# Reshaping a minibinder against a VapC toxin

The target was a type II toxin-antitoxin system VapC family toxin from Nguyenibacter vanlangensis, and the starting design was a 76-residue, three-helix minibinder. All structures and outcomes here are a model's predictions, plausible but never checked by experiment.

Target sequence: MYFDSQALTALLSDEALARKLAPAIQADWKRMTTPLAVVETVLALGKPHEPGKTHAETQDAVASFLDAHDIELRDMPPGSKLVPLAGEAAGNIAAPDVVHCLNAACAAYYEMEMFRIDDALAALPGLPGLQSRDTTGDVDSEI

Starting binder: MSDDDEEEILRQIRELRERELRRAGEYAEDADDDAIEWFIDQLEQVFSPFFDEEFLRSFRREARRYILRWRRRRRR

The two are predicted to dock like this:
């Protein structure tokens, strides 16, 4: 799984969401991100002069999150691979921006699927905490 | 898939570089020297696939110059 800045921002800004999705985060033994996603996450979450949310504190929170979930920080791929892959991603996205296209290109280069919050939520059982259901992700038929 | 699509991506990467340089100043507002150097190192890694070493050194100099301007205003 590749974790982009959208995924990291959501998981770091909402502790209850991160706790709920922890099984989905850890479902694949290969977990990674890149400097692009880390930088964008720090900039998205950091709030100057707000205790606990400064850019420096957010930097530490991101590093701690990656360590806690064994998410590997890998290098940016070569530009000769990234540019064509980002162009392909732009054709597949309804309203592309270059950051999203570059994240998708990184995931494609490393042969990783992107971790999507919405897909992970849709895969959750409908009634968390009930003991009766340990089946293959069927949440809509039975309780 | 086309040369035009790749040229557009490269153009957007150049615009992204300018945006991230300005955002480095905002980061400098509440970060210590070690955190600032780490952030500049990460930005350099982000752009290293697309630019040569000479261009990246110019980027680092501009980012540091911007940070030093912020600090002079806050100290004096």
């Amino acid at each position: 799984m590749y974790f982009d800045s959208q995924a990291l921002t959501a998981l770091l800004s909402d502790e209850a969401l991160a706790r709920k999705l922890a099984p989905a985060i850890q479902a694949d033994w290969k977990r990674m991100t890149t400097p692009l996603a880390v930088v964008e996450t720090v900039l998205a979450l950091g709030k100057p002069h707000e205790p606990g949310k400064t850019h420096a504190e957010t930097q530490d929170a991101v590093a701690s999150f990656l360590d806690a979930h064994d998410i590997e920080l890998r290098d940016m791929p070569p530009g000769s691979k990234l540019v064509p892959l980002a162009g392909e991603a732009a054709g597949n996205i309804a309203a592309p921006d270059v950051v999203h296209c570059l994240n998708a290109a990184c995931a494609a280069y490393y042969e990783m699927e992107m971790f999507r919050i919405d897909d992970a939520l849709a895969a959750l059982p409908g009634l968390p905490g009930l003991q009766s259901r340990d089946t293959t992700g069927d949440v809509d038929s039975e309780i | 898939m086309s040369d035009d699509d790749e040229e557009e991506i490269l153009r957007q990467i150049r615009e992204l570089r300018e945006r991230e340089l300005r955002r480095a100043g905002e980061y400098a507002e509440d970060a210590d020297d070690d955190a600032i150097e780490w952030f500049i190192d990460q930005l350099e890694q982000v752009f290293s696939p697309f630019f040569d070493e000479e261009f990246l050194r110019s980027f680092r100099r501009e980012a540091r110059r911007y940070i030093l301007r912020w600090r002079r205003r806050r100290r004096r």

Two binder helices lay against the target. On helix 1, I9, L10, I13 and L16 covered a hydrophobic patch around target V83, V98, V99 and L102. Farther along, binder R23 formed a salt bridge with target E40, and binder Y27 rested against target V42, L43 and H55. On helix 2, W38, F39, Q42 and V46 followed the target helix from P35 to L43, while binder P49 and F50 met the target stretch from M76 to V83.

Each round changed the current lead, the best binder so far, beginning with this one.

## Round 1: E29L+D30L+P49L

According to the prediction, E29L+D30L+P49L made the binder far worse at holding the target. Binder E29 and D30 had hydrogen-bonded to target H49 and H55, which leucine side chains cannot do, and binder P49 had lain against the target's M76–P78 loop. The variant could not be placed reliably, leaving the cause open.

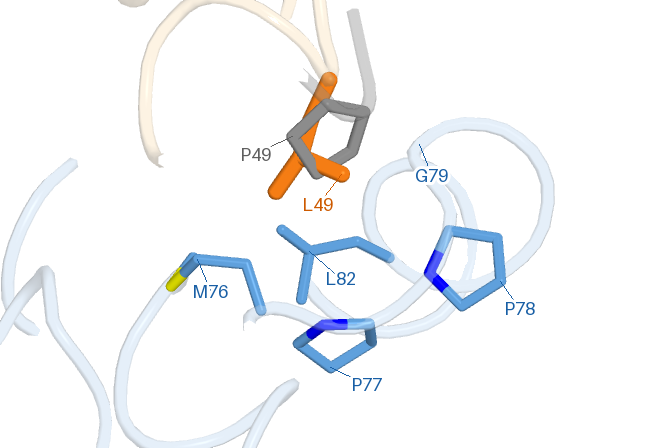
P49L near target M76, P77 and P78, with the old side chain gray, the new one orange and target residues blue. Throughout, dashed lines are the polar contacts of just the one model drawn; the description keeps to bonds found in a majority of the models.

## Round 2: E6D+A35V

Following E6D+A35V, the target was predicted to be bound far less well than by the current lead. Binder E6 had touched target V83, and A35 on helix 2 had grazed target A56 and Q59. No dependable pose emerged, and those modest contacts do not explain so large a loss.

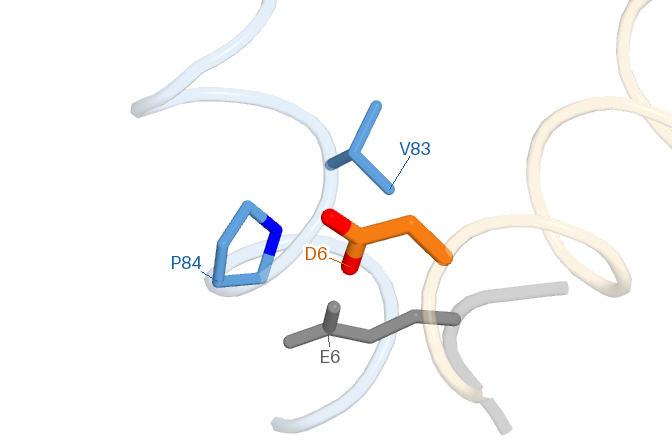
E6D beside target V83 and P84.

## Round 3: E6K+L10V+L16M

Introducing E6K+L10V+L16M brought a steep decline in modelled binding, with no trustworthy placement. On helix 1, E6 and L10 had contacted target V83, and L16 had covered target V98 and V99. A shorter valine and a more flexible methionine may have fitted this patch poorly.

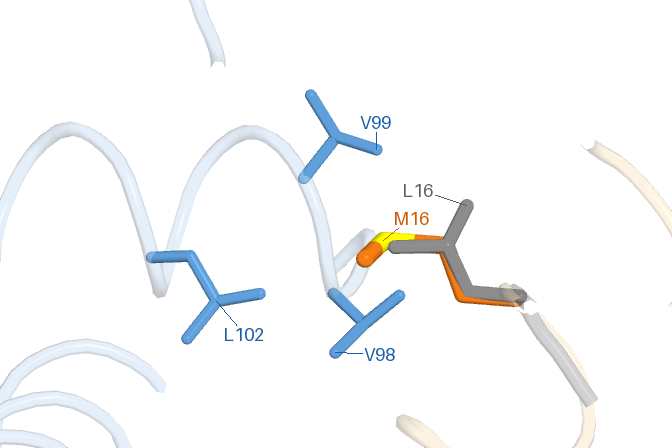
L16M beside target V98, V99 and L102.

## Round 4: E20K+E29M

In the model, E20K+E29M left the binder much less able to hold the target. Binder E20 had sat near the like-charged target E40, so lysine might have relieved a repulsion, whereas methionine gave up the polar group that binder E29 offered target H49. The pose was too uncertain to check either effect.

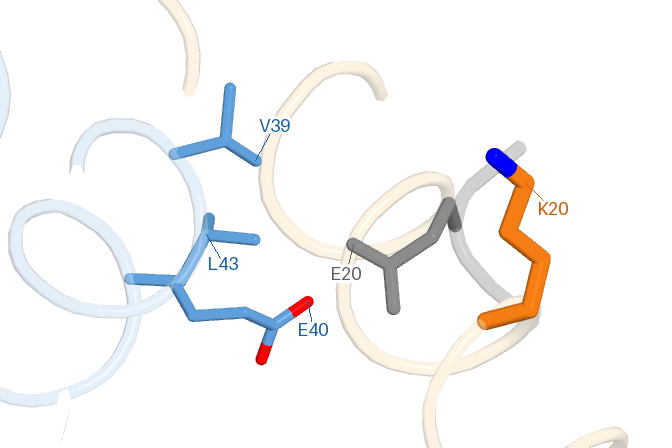
E20K, overlaid on the earlier pose, near target V39, E40 and L43.

## Round 5: L10V+Q45G+F50Y

After L10V+Q45G+F50Y, predicted binding fell far below the current lead's, and the model found no convincing complex. Binder L10 and F50 had shared target V83, and binder Q45 had touched target P35. Glycine may have loosened helix 2, or tyrosine's hydroxyl may have suited the nonpolar surroundings badly.

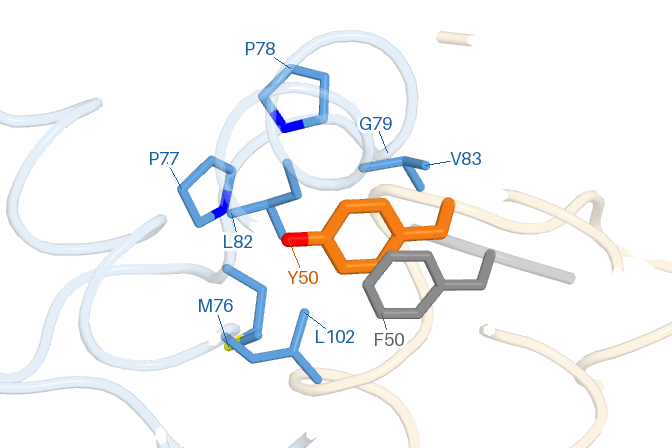
F50Y, overlaid on the earlier pose, near target G79, L82 and V83.

## Round 6: L16N+E26S+E29Q

Putting in L16N+E26S+E29Q produced a large drop in computed binding. The new placement was unreliable, but polar asparagine seems a poor substitute for binder L16 against target V98 and V99. Binder E26 had only brushed target H55, and binder E29 had bonded to target H49. The starting design remained the current lead.

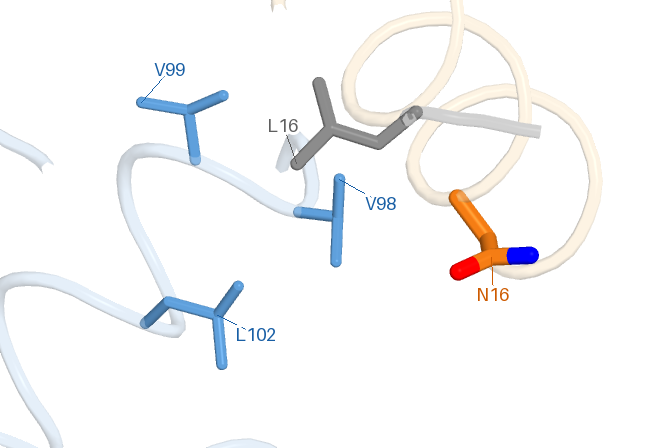
L16N, overlaid on the earlier pose, near target V98, V99 and L102.

## Round 7: Y27W+Q42M

By the prediction, Y27W+Q42M made the binder better at holding the target. On helix 1, tryptophan kept tyrosine's contacts with target V42, L43 and H55 and also lay against G46 and Q59. It traded a hydrogen bond to Q59 for a backbone one to H55. On helix 2, methionine reached target P35, V38 and V39, where glutamine had met only V39.

Broader nonpolar coverage probably helped, though neither change was tested alone. The gain came despite binder E29 losing its hydrogen bond to target H49. Both changes were carried forward.

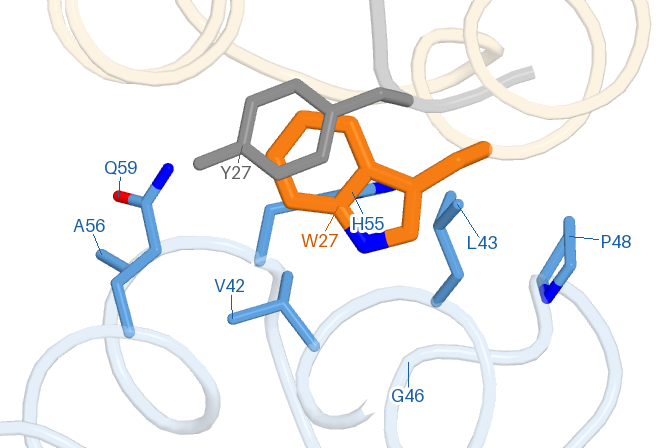
Y27W among target V42, L43, G46, H55 and Q59.

## Round 8: M1S+P49Y

Following M1S+P49Y, the target was expected to be held far more weakly than by the current lead. Serine lost the contacts of the binder's first residue with target P84 and G87. Tyrosine on helix 2 kept target M76 but lost P78, suggesting that proline's compact ring fitted this loop better.

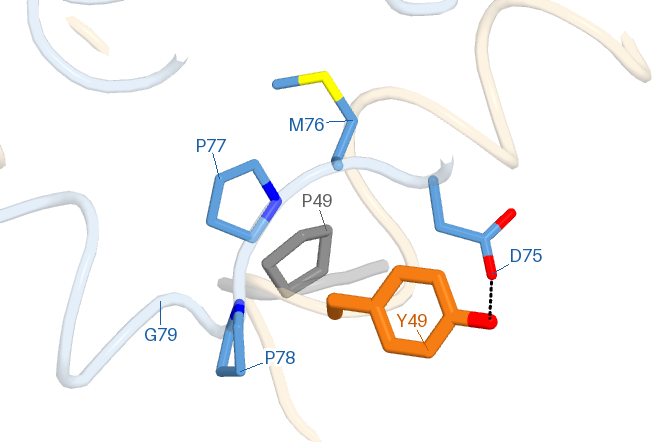
P49Y beside the target stretch from D75 to G79.

## Round 9: E26Q+Q45F+P49R

With E26Q+Q45F+P49R came a sharp decline in predicted binding. Binder position 26 stayed peripheral, and F45 still touched target P35. Binder R49 lost target P78 but gained P77, a salt bridge to D75 and a hydrogen bond to M76's backbone. These favorable-looking contacts do not explain the result.

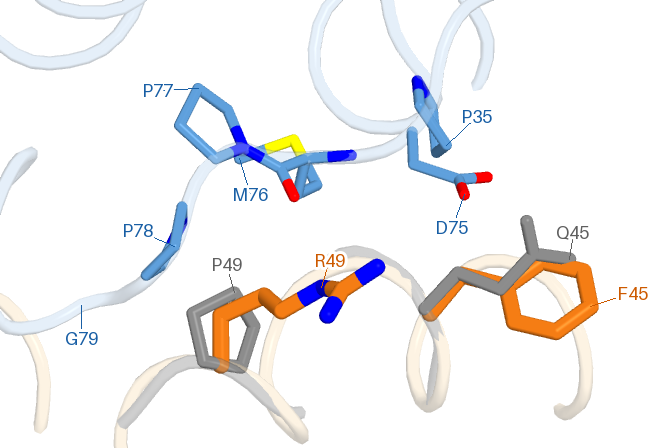
P49R and Q45F with target P35, D75, M76 and P77.

## Round 10: L16K+A28F+F39L

As modelled, L16K+A28F+F39L greatly weakened the binder's hold and left its position unresolved. Binder K16 put charge where leucine had covered target V98 and V99, a likely penalty. Binder F28 added bulk near target H55, and L39 removed an aromatic ring that had met target V39, V42 and L43.

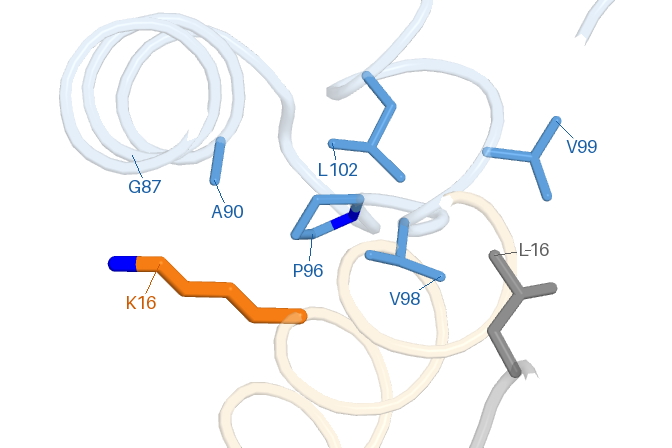
L16K, overlaid on the earlier pose, near target V98, V99 and L102.

## Round 11: A35Q+W38R+F55E

After A35Q+W38R+F55E, the target was predicted to be bound better than by the current lead. Binder Q35 kept alanine's backbone hydrogen bond to target Q59, adding a side-chain bond to it and contact with A56. Binder R38 gave up tryptophan's contacts with target V38 and V42 but formed a salt bridge with D60.

Polar side chains plausibly suited this polar edge of the site. Position 55, on binder helix 3, had no lasting target contact before or after. All three changes were kept.

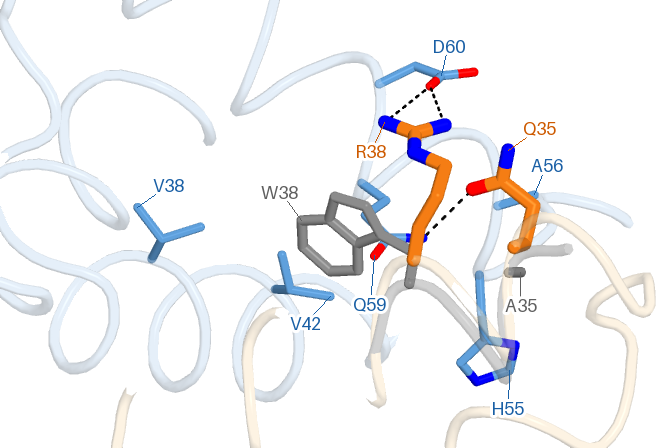
A35Q and W38R with target A56, Q59 and D60.

## Round 12: E26N+Q35R

Introducing E26N+Q35R gave a large loss of computed binding. The pose shifted, and neither new residue stayed in touch with the target. Binder Q35's bonds to target Q59 vanished, as did binder R38's contact there. Arginine may have been too long for the space glutamine had filled.

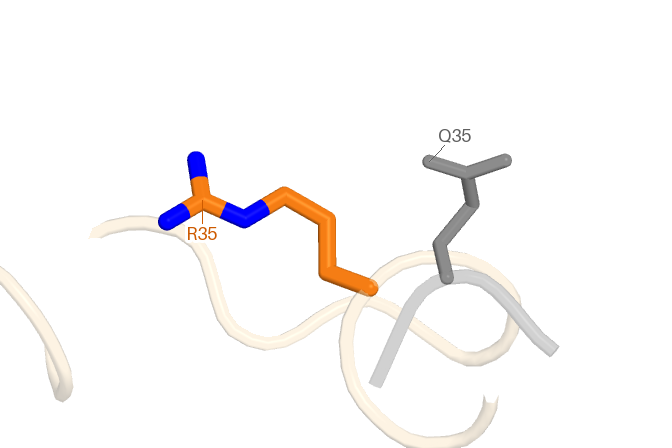
Q35R, with the old binder overlaid on the new pose and no target residue near enough to draw.

## Round 13: R23L+E26V+M42N

According to the model, R23L+E26V+M42N made the binder worse at holding the target. Binder L23 still met target L43 but lost the salt bridge to E40, while position 26 remained marginal. Short, polar N42 only skimmed target P35, V38 and V39, which methionine had covered. Either loss could account for the decline.

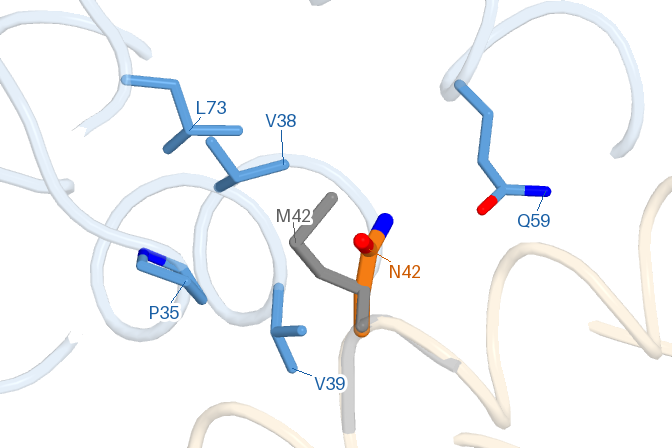
M42N near target P35, V38, V39 and L73.

## Round 14: E6A+Q12D+F39M

Following E6A+Q12D+F39M, modelled binding was stronger than the current lead's. On helix 1, A6 largely withdrew from target V83, and D12 met target V98 as glutamine had. On helix 2, M39 retained target V42 and L43 but lost V39. Binder Q35 also lost its side-chain bond to target Q59, so the contacts offer no clear reason for the gain. This became the current lead.

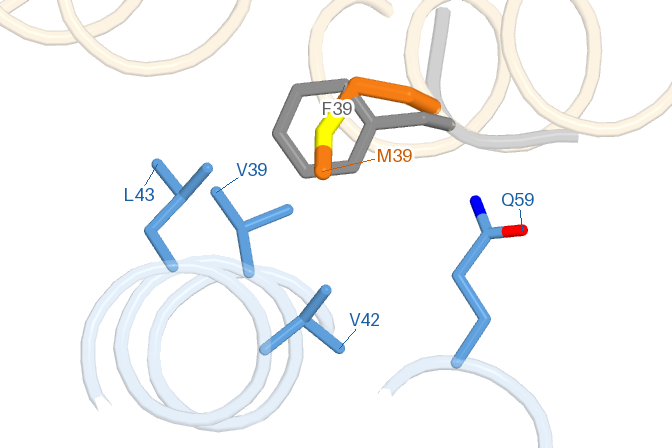
F39M beside target V39, V42 and L43.

## Round 15: A28L+V46T+L68E

Bringing in A28L+V46T+L68E led to a steep fall in predicted binding. The binder shifted: L28 now met target V39, and position 46 left target P35, L36 and V39 for L82. Binder W27 and Q35 lost their backbone hydrogen bonds to the target. Threonine's polarity or leucine's bulk may have driven the move, while position 68 on helix 3 stayed off the interface.

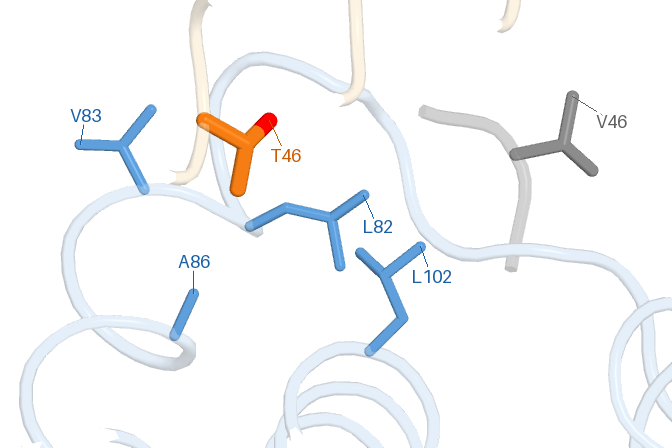
V46T, with the old binder overlaid on the new pose, near target L82, V83, A86 and L102.

## Round 16: A24G+M39A

The prediction was that A24G+M39A made the binder far poorer at holding the target, with no well-defined pose. Binder A24 had grazed target L43, and binder M39 had covered target V42 and L43. Trimming both probably left a gap, and glycine may also have destabilized helix 1.

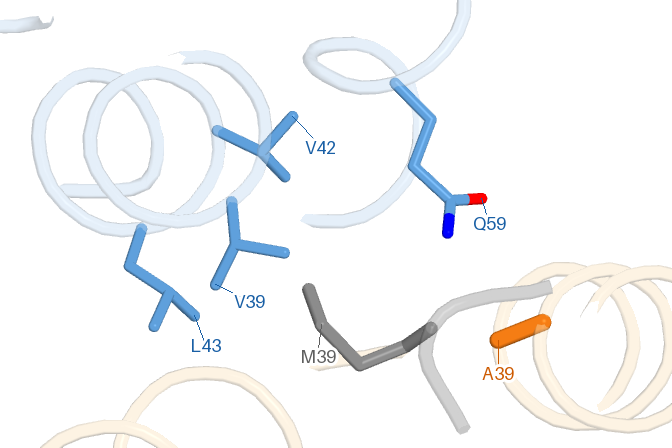
M39A, overlaid on the earlier pose, near target V39, V42 and L43.

## Round 17: E15R+E20L+Q45A

After E15R+E20L+Q45A, the target was expected to be bound about as well as by the current lead. Binder L20 removed the like charge near target E40 and touched V39, binder A45 still reached target P35, and position 15 made no lasting contact. The apparently tidier chemistry brought no net gain, and the changes were not kept.

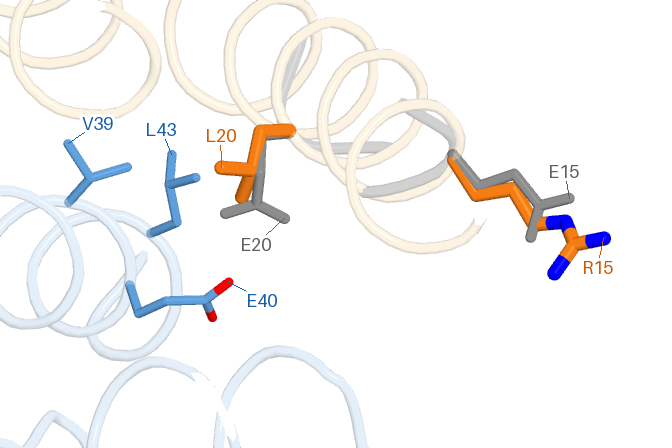
E20L and E15R with target V39, E40 and L43.

## Round 18: D12N+W27Y+A31S

Introducing D12N+W27Y+A31S caused a large decline in modelled binding, leaving no credible pose. Binder D12 had touched target V98, and the loop residue A31 had no consistent contact. Binder W27 had spanned target V42, L43, H55 and Q59 and hydrogen-bonded to T58, so the smaller ring is a plausible, though unisolated, cause.

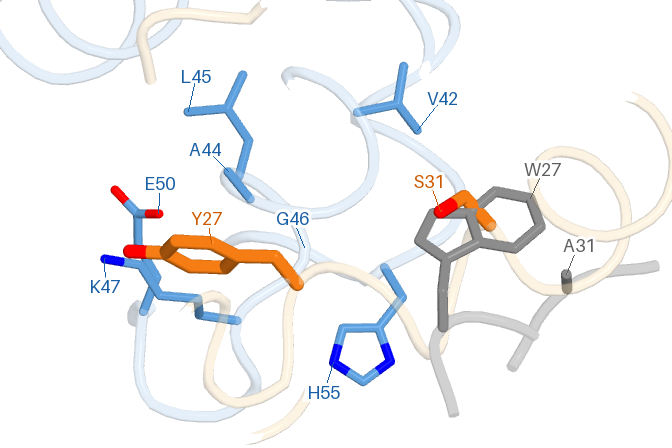
W27Y and A31S, overlaid on the earlier pose, near target V42, G46 and H55.

## The final design: E6A+Q12D+Y27W+A35Q+W38R+F39M+Q42M+F55E

The best design came from round 14 and included the changes from rounds 7 and 11. It was predicted to bind far better than the start, with a confidently modelled interface.

Final binder: MSDDDAEEILRDIRELRERELRRAGEWAEDADDDQIERMIDMLEQVFSPFFDEEELRSFRREARRYILRWRRRRRR

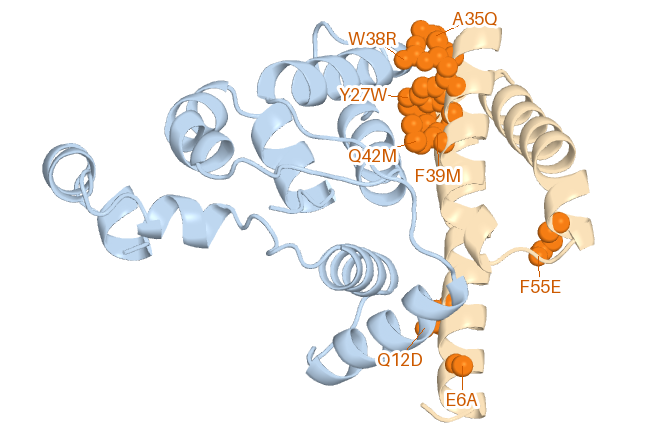
The final complex, with the target pale blue, the binder pale orange and side chains that differ from the start as orange spheres.

## What this target wants

The predictions favor nonpolar coverage of two target surfaces. Along the target's P35–L43 helix, that means tryptophan at binder position 27, methionines at 39 and 42, and valine at 46. Around target V83, V98 and L102, it means keeping binder M1, I9, L10, I13, L16 and F50, with P49 beside target M76.

At the edges, they favor matched polar partners: binder R19 and R23 for target E40, binder R38 for target D60, and binder Q35 beside target Q59. Binder positions 20 and 45 appear to tolerate leucine and alanine.

They argue against replacing binder L16 or P49, putting short side chains at 39 or 42, shrinking the ring at 27, or using arginine at 35 or a polar residue at 46. Because changes always came in groups, each of these preferences remains an inference about how the combinations fared.